The target is a TraR/DksA family transcriptional regulator from Rhizobacter sp.

Target sequence (possibly one domain of the protein): MSPLTAQQTRSLELLLIEREKQLDAEIASARDATRQRNDARLGDVTDRKEGADQDVTEEVAEAETGRDITELNAVQAARLRLGAGLYGRCLDCAEPIAYARLQAQPAASRCARCQTGHEEKLGQQR

Starting nanobody, numbered sequentially along the chain: QVQLQESGGGLVQPGGSLRLSCAASGTTSGLPLAGWYRQAPGKERELVASIFKNGNTYYAESVEGRFTISRDNVKNTLYLQMNSLKPEDTAMYYCRDFDNMSWGQGTQVTVSS

This is the structural model for those sequences.
Amino acid sequence: MSPLTAQQTRSLELLLIEREKQLDAEIASARDATRQRNDARLGDVTDRKEGADQDVTEEVAEAETGRDITELNAVQAARLRLGAGLYGRCLDCAEPIAYARLQAQPAASRCARCQTGHEEKLGQQR
Amino acid sequence: QVQLQESGGGLVQPGGSLRLSCAASGTTSGLPLAGWYRQAPGKERELVASIFKNGNTYYAESVEGRFTISRDNVKNTLYLQMNSLKPEDTAMYYCRDFDNMSWGQGTQVTVSS
Repeated sequence: MSPLTAQQTRSLELLLIEREKQLDAEIASARDATRQRNDARLGDVTDRKEGADQDVTEEVAEAETGRDITELNAVQAARLRLGAGLYGRCLDCAEPIAYARLQAQPAASRCARCQTGHEEKLGQQR
Repeated sequence: QVQLQESGGGLVQPGGSLRLSCAASGTTSGLPLAGWYRQAPGKERELVASIFKNGNTYYAESVEGRFTISRDNVKNTLYLQMNSLKPEDTAMYYCRDFDNMSWGQGTQVTVSS
């Protein structure tokens, strides 16, 4: 049984749909910007300092796109769970995720407690 | 990237049993919420059973009491024991990790009348 009312579920579904749309647009925009910078670099290679500055810019843009793609996958997985009637429960402990947490992060798959434990485990795997 | 490989399908008579397996690889957190879908020809995929990391389960009404989902967290393997099979259970069966968007290739279950 879903831990959310039908109205709460519909509200969160709309947030997921809108966030997915935003991420799709941001990823597409970032790829276009990278293409434009690469085209400009190929057309003029006489400024070594500017080439180094563009390399740093590309690294930051690629990191930001990677985070967006990771979030997009999480949003899409949350929509899959919503369609299956499994949305709103922590994947680790099966307890309900607080509605306020889902309002702030509709793609969250773990309750706050399990999320903290997951982050500590990742930090130890370093 | 999680990789999923289903196996154990086949041809069986009504009333028979099959056990499906799904081996997961490439996961760093295991299969936190995993399950089985099926898709009969011309129909949409439907969720058959799911299991949380802690062992809590969900079953579709049409298979409750006949199917049992289980998992081996050491091997990262998901199982579906299917008993009292009916022709209506004929479908391609897929496993899924609900923390990502990947599907396996599926395994065919055919229950001949």

Every structure and every shift in binding described here is a computer prediction, not a measurement.

Q: The starting nanobody is our first baseline, the design to beat. Does changing its Asn54 to His give a stronger predicted binder, a weaker one, or no difference?

A: A weaker one. Asn54 sits in CDR2, where it rests against the target's Cys93 and hydrogen bonds to that residue's backbone. With histidine, the model cannot place the nanobody with confidence, so there are no new contacts to compare. The larger ring may be a poor fit for a spot that suits a small amide.

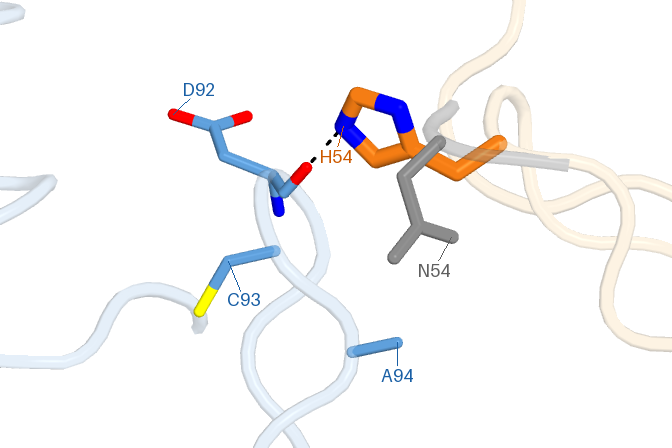
Asn54 to His near the target's Asp92, Cys93 and Ala94, with the old side chain gray, the new one orange and target residues blue. Only one of the repeated predictions is pictured each time, with dashes for its possible hydrogen bonds; the discussion ignores those that don't recur across predictions.

Q: If we change the nanobody's Asn54 to Phe, do we lose predicted affinity?

A: Yes, a great deal, and again no reliable pose emerges. Phenylalanine is bulky and its side chain cannot hydrogen bond, so it probably gives up the link to the target's Cys93 backbone while crowding the loop.

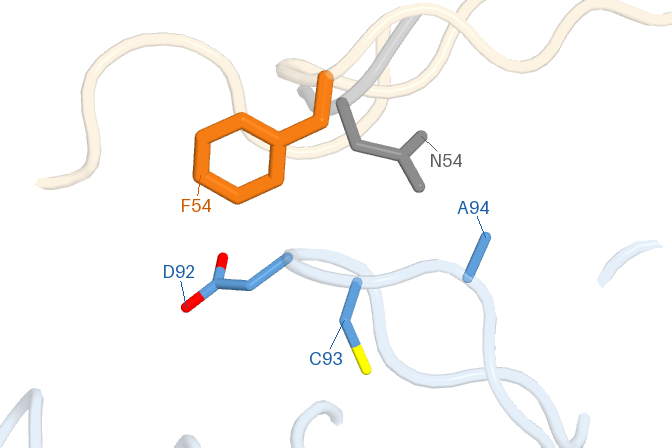
Asn54 to Phe, laid onto the earlier design's pose, beside the target's Asp92, Cys93 and Ala94.

Q: Is a candidate with two CDR2 changes, Asn56 to Lys and Tyr58 to Asn, predicted to be a poorer binder than the baseline?

A: No, a better one, and both changes enter the baseline. Lys56 leans on the target's Ala94 just as the asparagine did. Tyr58 had no consistent contact, whereas Asn58 hydrogen bonds to the target's Arg89, an amide oxygen being a natural partner for arginine. That bond could explain the gain, but neither change is tested alone, so neither can claim it.

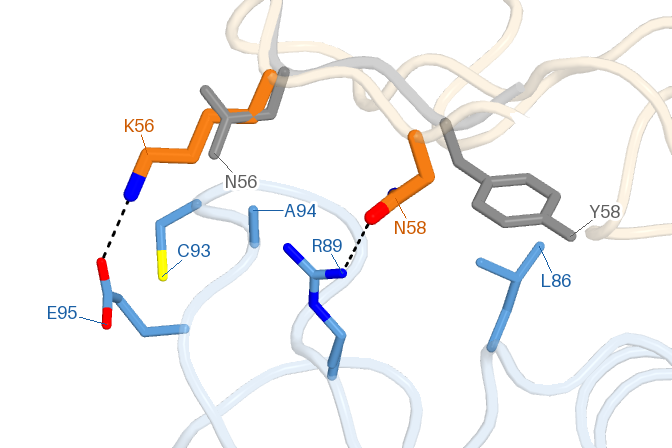
Asn56 to Lys and Tyr58 to Asn, with target residues including Arg89, Ala94 and Glu95.

Q: True or false: with Asn54 to His on this new baseline, the nanobody is predicted to bind less well.

A: True. This time there is a pose to inspect. His54 touches the target's Cys93 and Ala94, but hydrogen bonds to the backbone of Asp92 instead of Cys93. The nanobody's Lys56 also slips off Ala94. The ring seems to fit only at some cost to its neighbours.

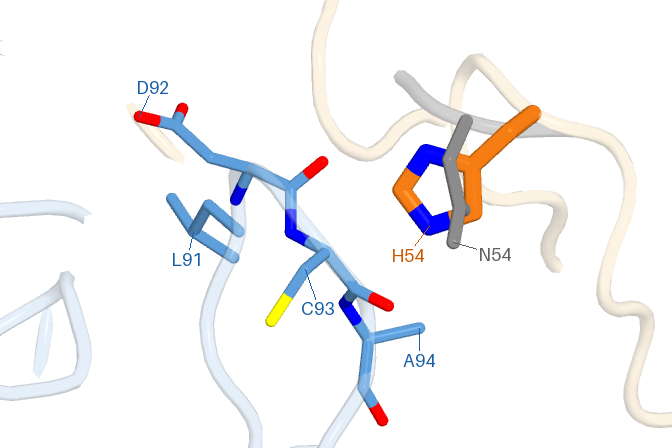
Asn54 to His beside the target's Leu91, Asp92, Cys93 and Ala94.

Q: Take the nanobody's Leu33 to Tyr together with Phe52 to Gln. Is predicted binding stronger, weaker or unchanged?

A: Much weaker, with no trustworthy pose. In the baseline, Leu33 in CDR1 contacts the target's Arg81, Leu86 and Leu91, while Phe52 in CDR2 lies across Arg89, Cys90, Leu91 and Ala94. Both thus cover the hydrophobic Leu91. A larger ring at one position and a polar amide at the other could each spoil that packing, and this candidate cannot separate them.

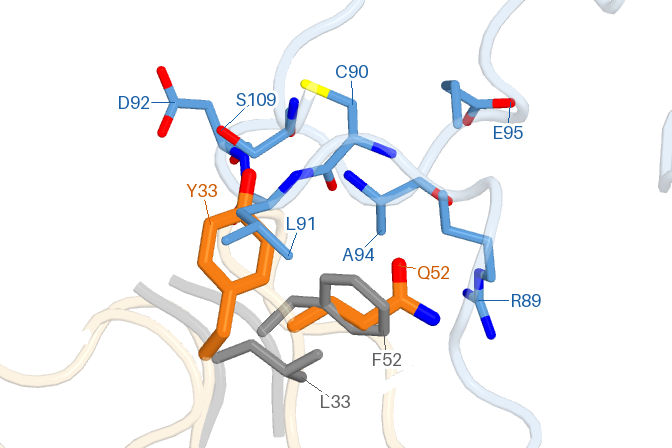
Leu33 to Tyr and Phe52 to Gln, laid onto the earlier design's pose, with target residues including Arg89, Cys90, Leu91 and Ala94.

Q: Does changing the nanobody's Asn54 to Asp cost us predicted affinity?

A: No, it stays about the same, and the baseline keeps Asn54. Aspartate has nearly the same shape and still sits against the target's Cys93. The hydrogen bond to Cys93 goes, but backbone-to-backbone bonds appear between Asp54 and the target's Asp92, and between the nanobody's Leu33 and the target's Leu91. These may offset the loss.

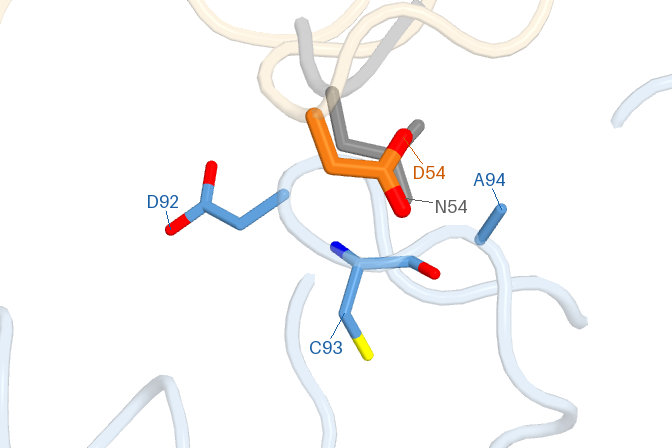
Asn54 to Asp next to the target's Asp92, Cys93 and Ala94.

Q: Is the candidate with Lys53 to Arg, in CDR2, expected to bind more poorly than the baseline?

A: No, it is expected to bind better, and Arg53 is carried forward. The lysine only grazed the target's Leu91 and Asp92. Arginine settles against Asp92 and forms a salt bridge with it, while its backbone hydrogen bonds to that of Leu91. The charge is unchanged, so the advantage probably lies in the reach and flat shape of the guanidinium group, which pairs well with a carboxylate. That apparently outweighs coming close to the target's positive Arg110.

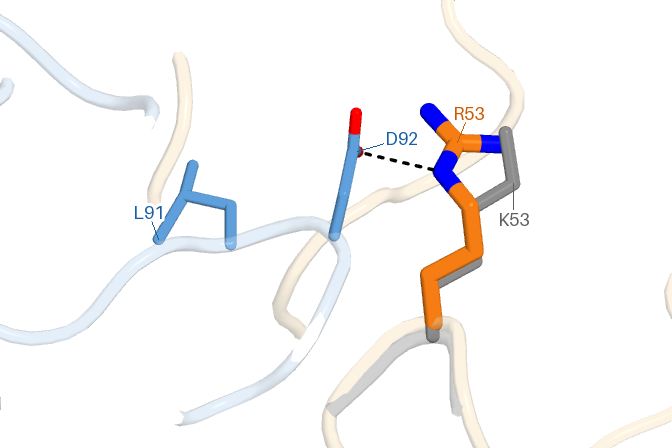
Lys53 to Arg beside the target's Leu91 and Asp92.

Q: True or false: with Arg53 in place, changing the nanobody's Asn54 to His lowers predicted binding.

A: True, and by a lot. Histidine again stays against the target's Cys93 but moves its hydrogen bond to the Asp92 backbone. Meanwhile the nanobody's Phe52 loses touch with Cys90, and Arg53 no longer packs against Asp92. The disturbance seems to spread along CDR2.

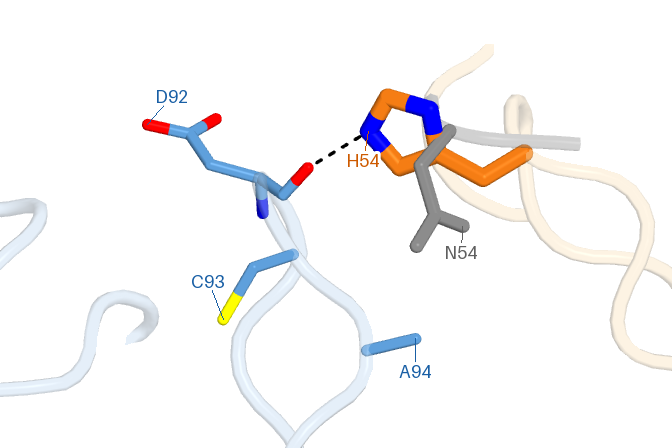
Asn54 to His with the target's Asp92, Cys93 and Ala94.

Q: Where does a candidate with Leu33 to Ile and Phe98 to Leu land: stronger predicted binding, weaker, or the same?

A: Weaker. Ile33 keeps the target's Leu91 but loses Leu86. In CDR3, Phe98 spread across the target's Leu80, Arg81, Ala84 and Leu86, whereas Leu98 retains only the backbone hydrogen bond to Arg81. A new salt bridge from the nanobody's Asp99 to Arg81 does not rescue the pair. Both replacements are hydrophobic, which suggests that shape and reach matter too, though the blame cannot be divided.

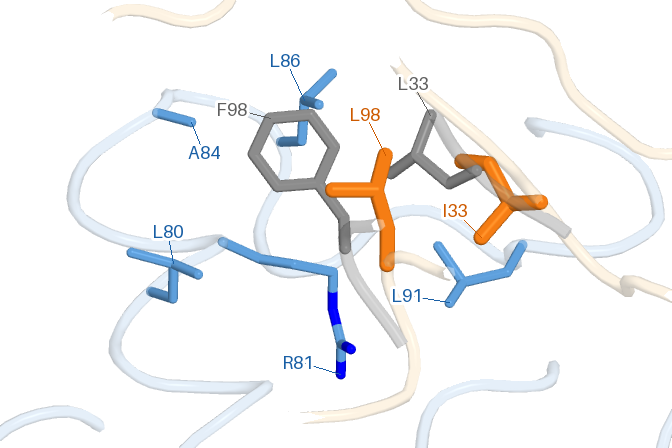
Leu33 to Ile and Phe98 to Leu, with the target's Leu80, Arg81, Ala84, Leu86 and Leu91.

Q: If the nanobody's only change is Leu33 to Asn, does predicted affinity fall?

A: Yes, sharply, and the model finds no convincing pose. Leucine bridged the target's Leu86 and Leu91. Asparagine is similar in outline but polar, and those leucine side chains offer its amide no partner, which likely explains the drop.

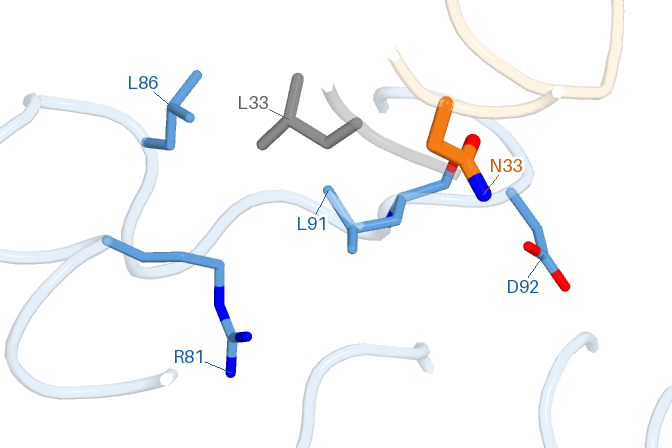
Leu33 to Asn near the target's Arg81, Leu86, Leu91 and Asp92.

Q: Does Phe52 to Ser make the nanobody a poorer predicted binder?

A: Yes, a far poorer one, whose placement is also uncertain. Serine is too small to replace the ring's coverage of the target's Arg89, Cys90, Leu91 and Ala94. Because this change comes alone, it is good evidence that the modelled interface depends on Phe52.

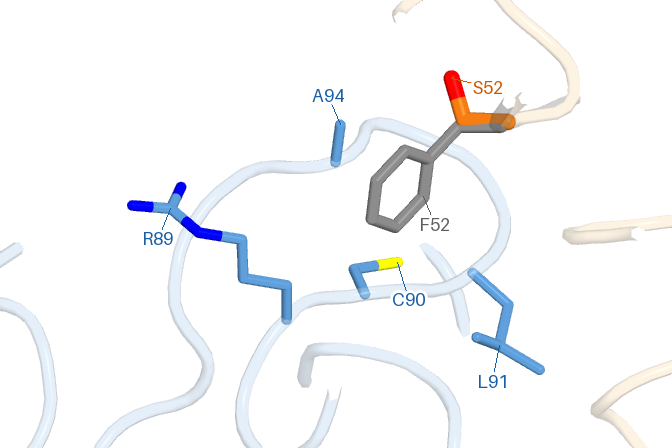
Phe52 to Ser beside the target's Arg89, Cys90, Leu91 and Ala94.

Q: True or false: with Arg53 to Thr and Asn54 to Arg, the nanobody falls short of the baseline in predicted binding.

A: True. Thr53 stays close, hydrogen bonding to the target's Asp92 and the Leu91 backbone, but it cannot form a salt bridge. Arg54 lies against Asp92 and Cys93 and makes a backbone bond with Asp92, yet it neither restores the bridge nor keeps the hydrogen bond to Cys93. In CDR3, Asp99 gains a hydrogen bond to the target's Ser109 and Met101 gains contact with Ala77. The lost interactions may simply be worth more than the new ones, and either change could be responsible.

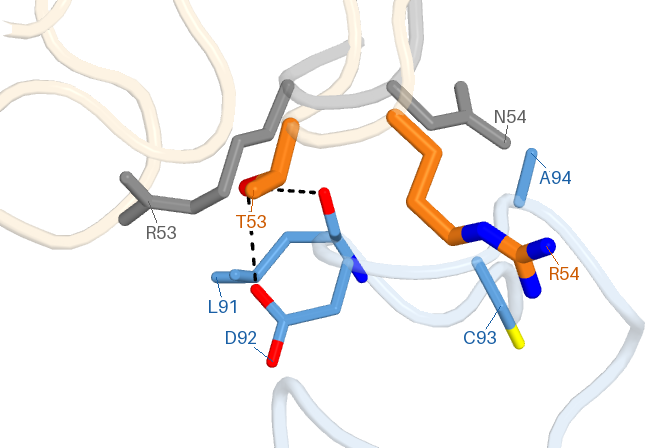
Arg53 to Thr and Asn54 to Arg along the target's Leu91, Asp92, Cys93 and Ala94.

Q: How would you sort Asp99 to Asn in CDR3: a predicted gain, a loss, or neither?

A: Neither, so Asp99 stays. Both residues rest on the target's Leu91. That contact needs no negative charge, which may be why a neutral side chain of the same size serves about equally well here.

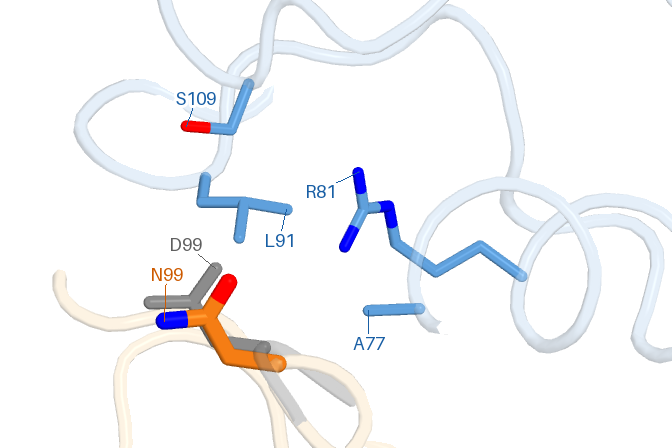
Asp99 to Asn with the target's Ala77, Arg81, Leu91 and Ser109.

Q: Do we give up predicted affinity by changing the nanobody's Leu33 to Val?

A: Yes, a large amount. Like isoleucine, valine holds on to the target's Leu91 but misses Leu86, and the nanobody's Asn54 also stops packing on Cys93. New contacts from its Leu47, Asp99 and Met101 to the target's Ala84, Ser109 and Ala77, respectively, do not compensate. Valine and isoleucine both branch next to the backbone, so leucine's more distant branch may be what lets it span both target leucines.

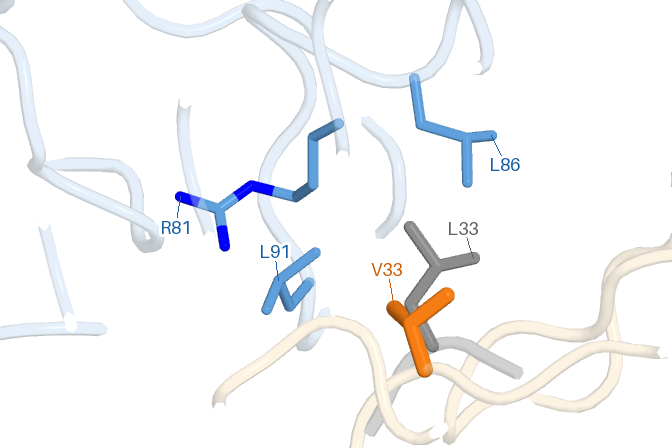
Leu33 to Val near the target's Arg81, Leu86 and Leu91.

Q: Is the candidate with Ser29 to Leu, in CDR1, a poorer predicted binder than the baseline?

A: No, a better one, and it becomes the baseline. Serine made no lasting contact. Leucine reaches a target helix and nestles against His118, Lys121 and Leu122, where a ring, the carbon stem of a lysine and another leucine all offer surface for hydrophobic packing. The nanobody's Thr28 now touches Leu122 too, and its Leu33 and Asn54 gain backbone bonds to Leu91 and Asp92. Phe98 lets go of the target's Leu80 and Ala84, but the added patch appears to be worth the trade.

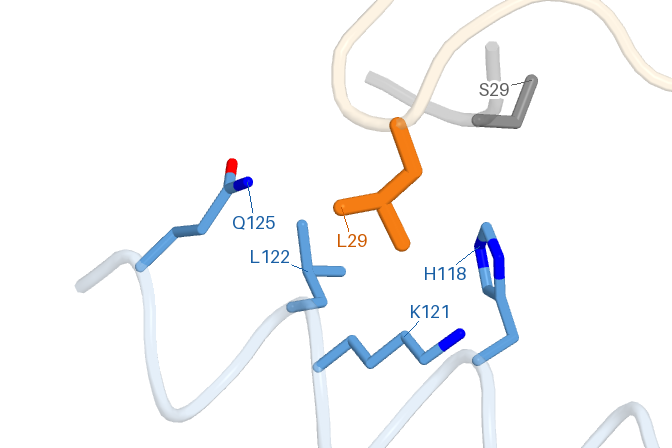
Ser29 to Leu, with the old binder laid onto the new pose, beside the target's His118, Lys121, Leu122 and Gln125.

Q: True or false: on the Leu29 baseline, changing the nanobody's Asn54 to Asp reduces predicted binding.

A: True. Asp54 keeps its packing on the target's Cys93 and its backbone bond with Asp92, but loses the hydrogen bond to Cys93. The nanobody's Thr28 also leaves Leu122 and its Arg53 loses the backbone bond to Leu91, although framework Leu47 picks up Leu86. Why was this change neutral earlier? Perhaps because the backbone bonds it brought then are already in this baseline, leaving little to offset the loss.

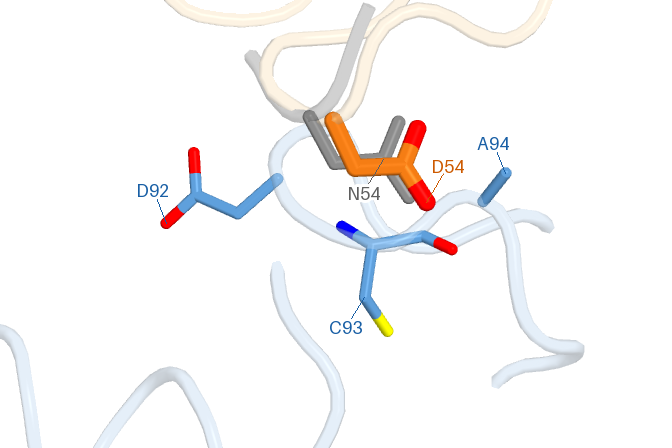
Asn54 to Asp against the target's Asp92, Cys93 and Ala94.

Q: With Met101 to Val in CDR3, is the nanobody predicted to bind more strongly, more weakly, or about as well?

A: About as well, so Met101 stays. Valine keeps methionine's contacts with the target's Gln76 and Ala77 and adds Asn73, while the nanobody's Asp99 gains a salt bridge to Arg81. The contacts do not explain why these additions bring no clear benefit.

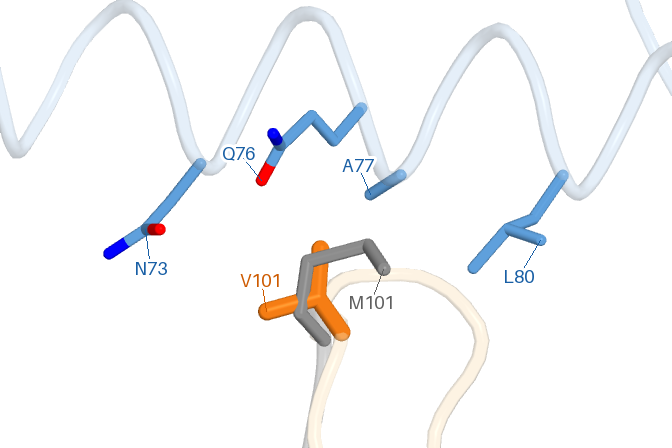
Met101 to Val beside the target's Asn73, Gln76, Ala77 and Leu80.

The best design overall carries Ser29 to Leu, Lys53 to Arg, Asn56 to Lys and Tyr58 to Asn. It is predicted to bind far better than the starting nanobody, with a confidently modelled interface.

Final sequence: QVQLQESGGGLVQPGGSLRLSCAASGTTLGLPLAGWYRQAPGKERELVASIFRNGKTNYAESVEGRFTISRDNVKNTLYLQMNSLKPEDTAMYYCRDFDNMSWGQGTQVTVSS

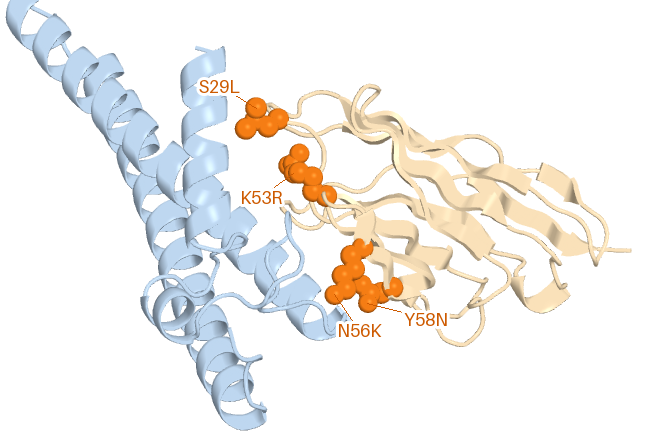
The whole final complex, with the target pale blue, the nanobody pale orange and the side chains that differ from the start as orange spheres.

So what does this target want? The predictions favor hydrophobic cover for its Leu86 and the loop from Arg89 to Ala94, supplied by leucine at nanobody position 33 and a phenylalanine ring at 52. Along that loop, they favor arginine at 53 to pair with the target's Asp92, and asparagine at 54 to hydrogen bond to the Cys93 backbone. Leucine at 29 adds a further hydrophobic foothold on the target's His118, Lys121 and Leu122.

The nanobody's Lys56 and Asn58 are favored as a pair, although the bond from Asn58 to the target's Arg89 is not among the final contacts. Phe98, against the target's Arg81 and Leu86, looks worth keeping, but is never changed alone. Nanobody positions 99 and 101 each tolerate the conservative replacement tried.

The predictions argue against valine or a polar side chain at nanobody position 33, shrinking Phe52 to serine, and rings at 54, where even aspartate is at best a tie. They also argue against choosing a design just because it gains contacts, since several candidates here make new ones and still have lower predicted affinity.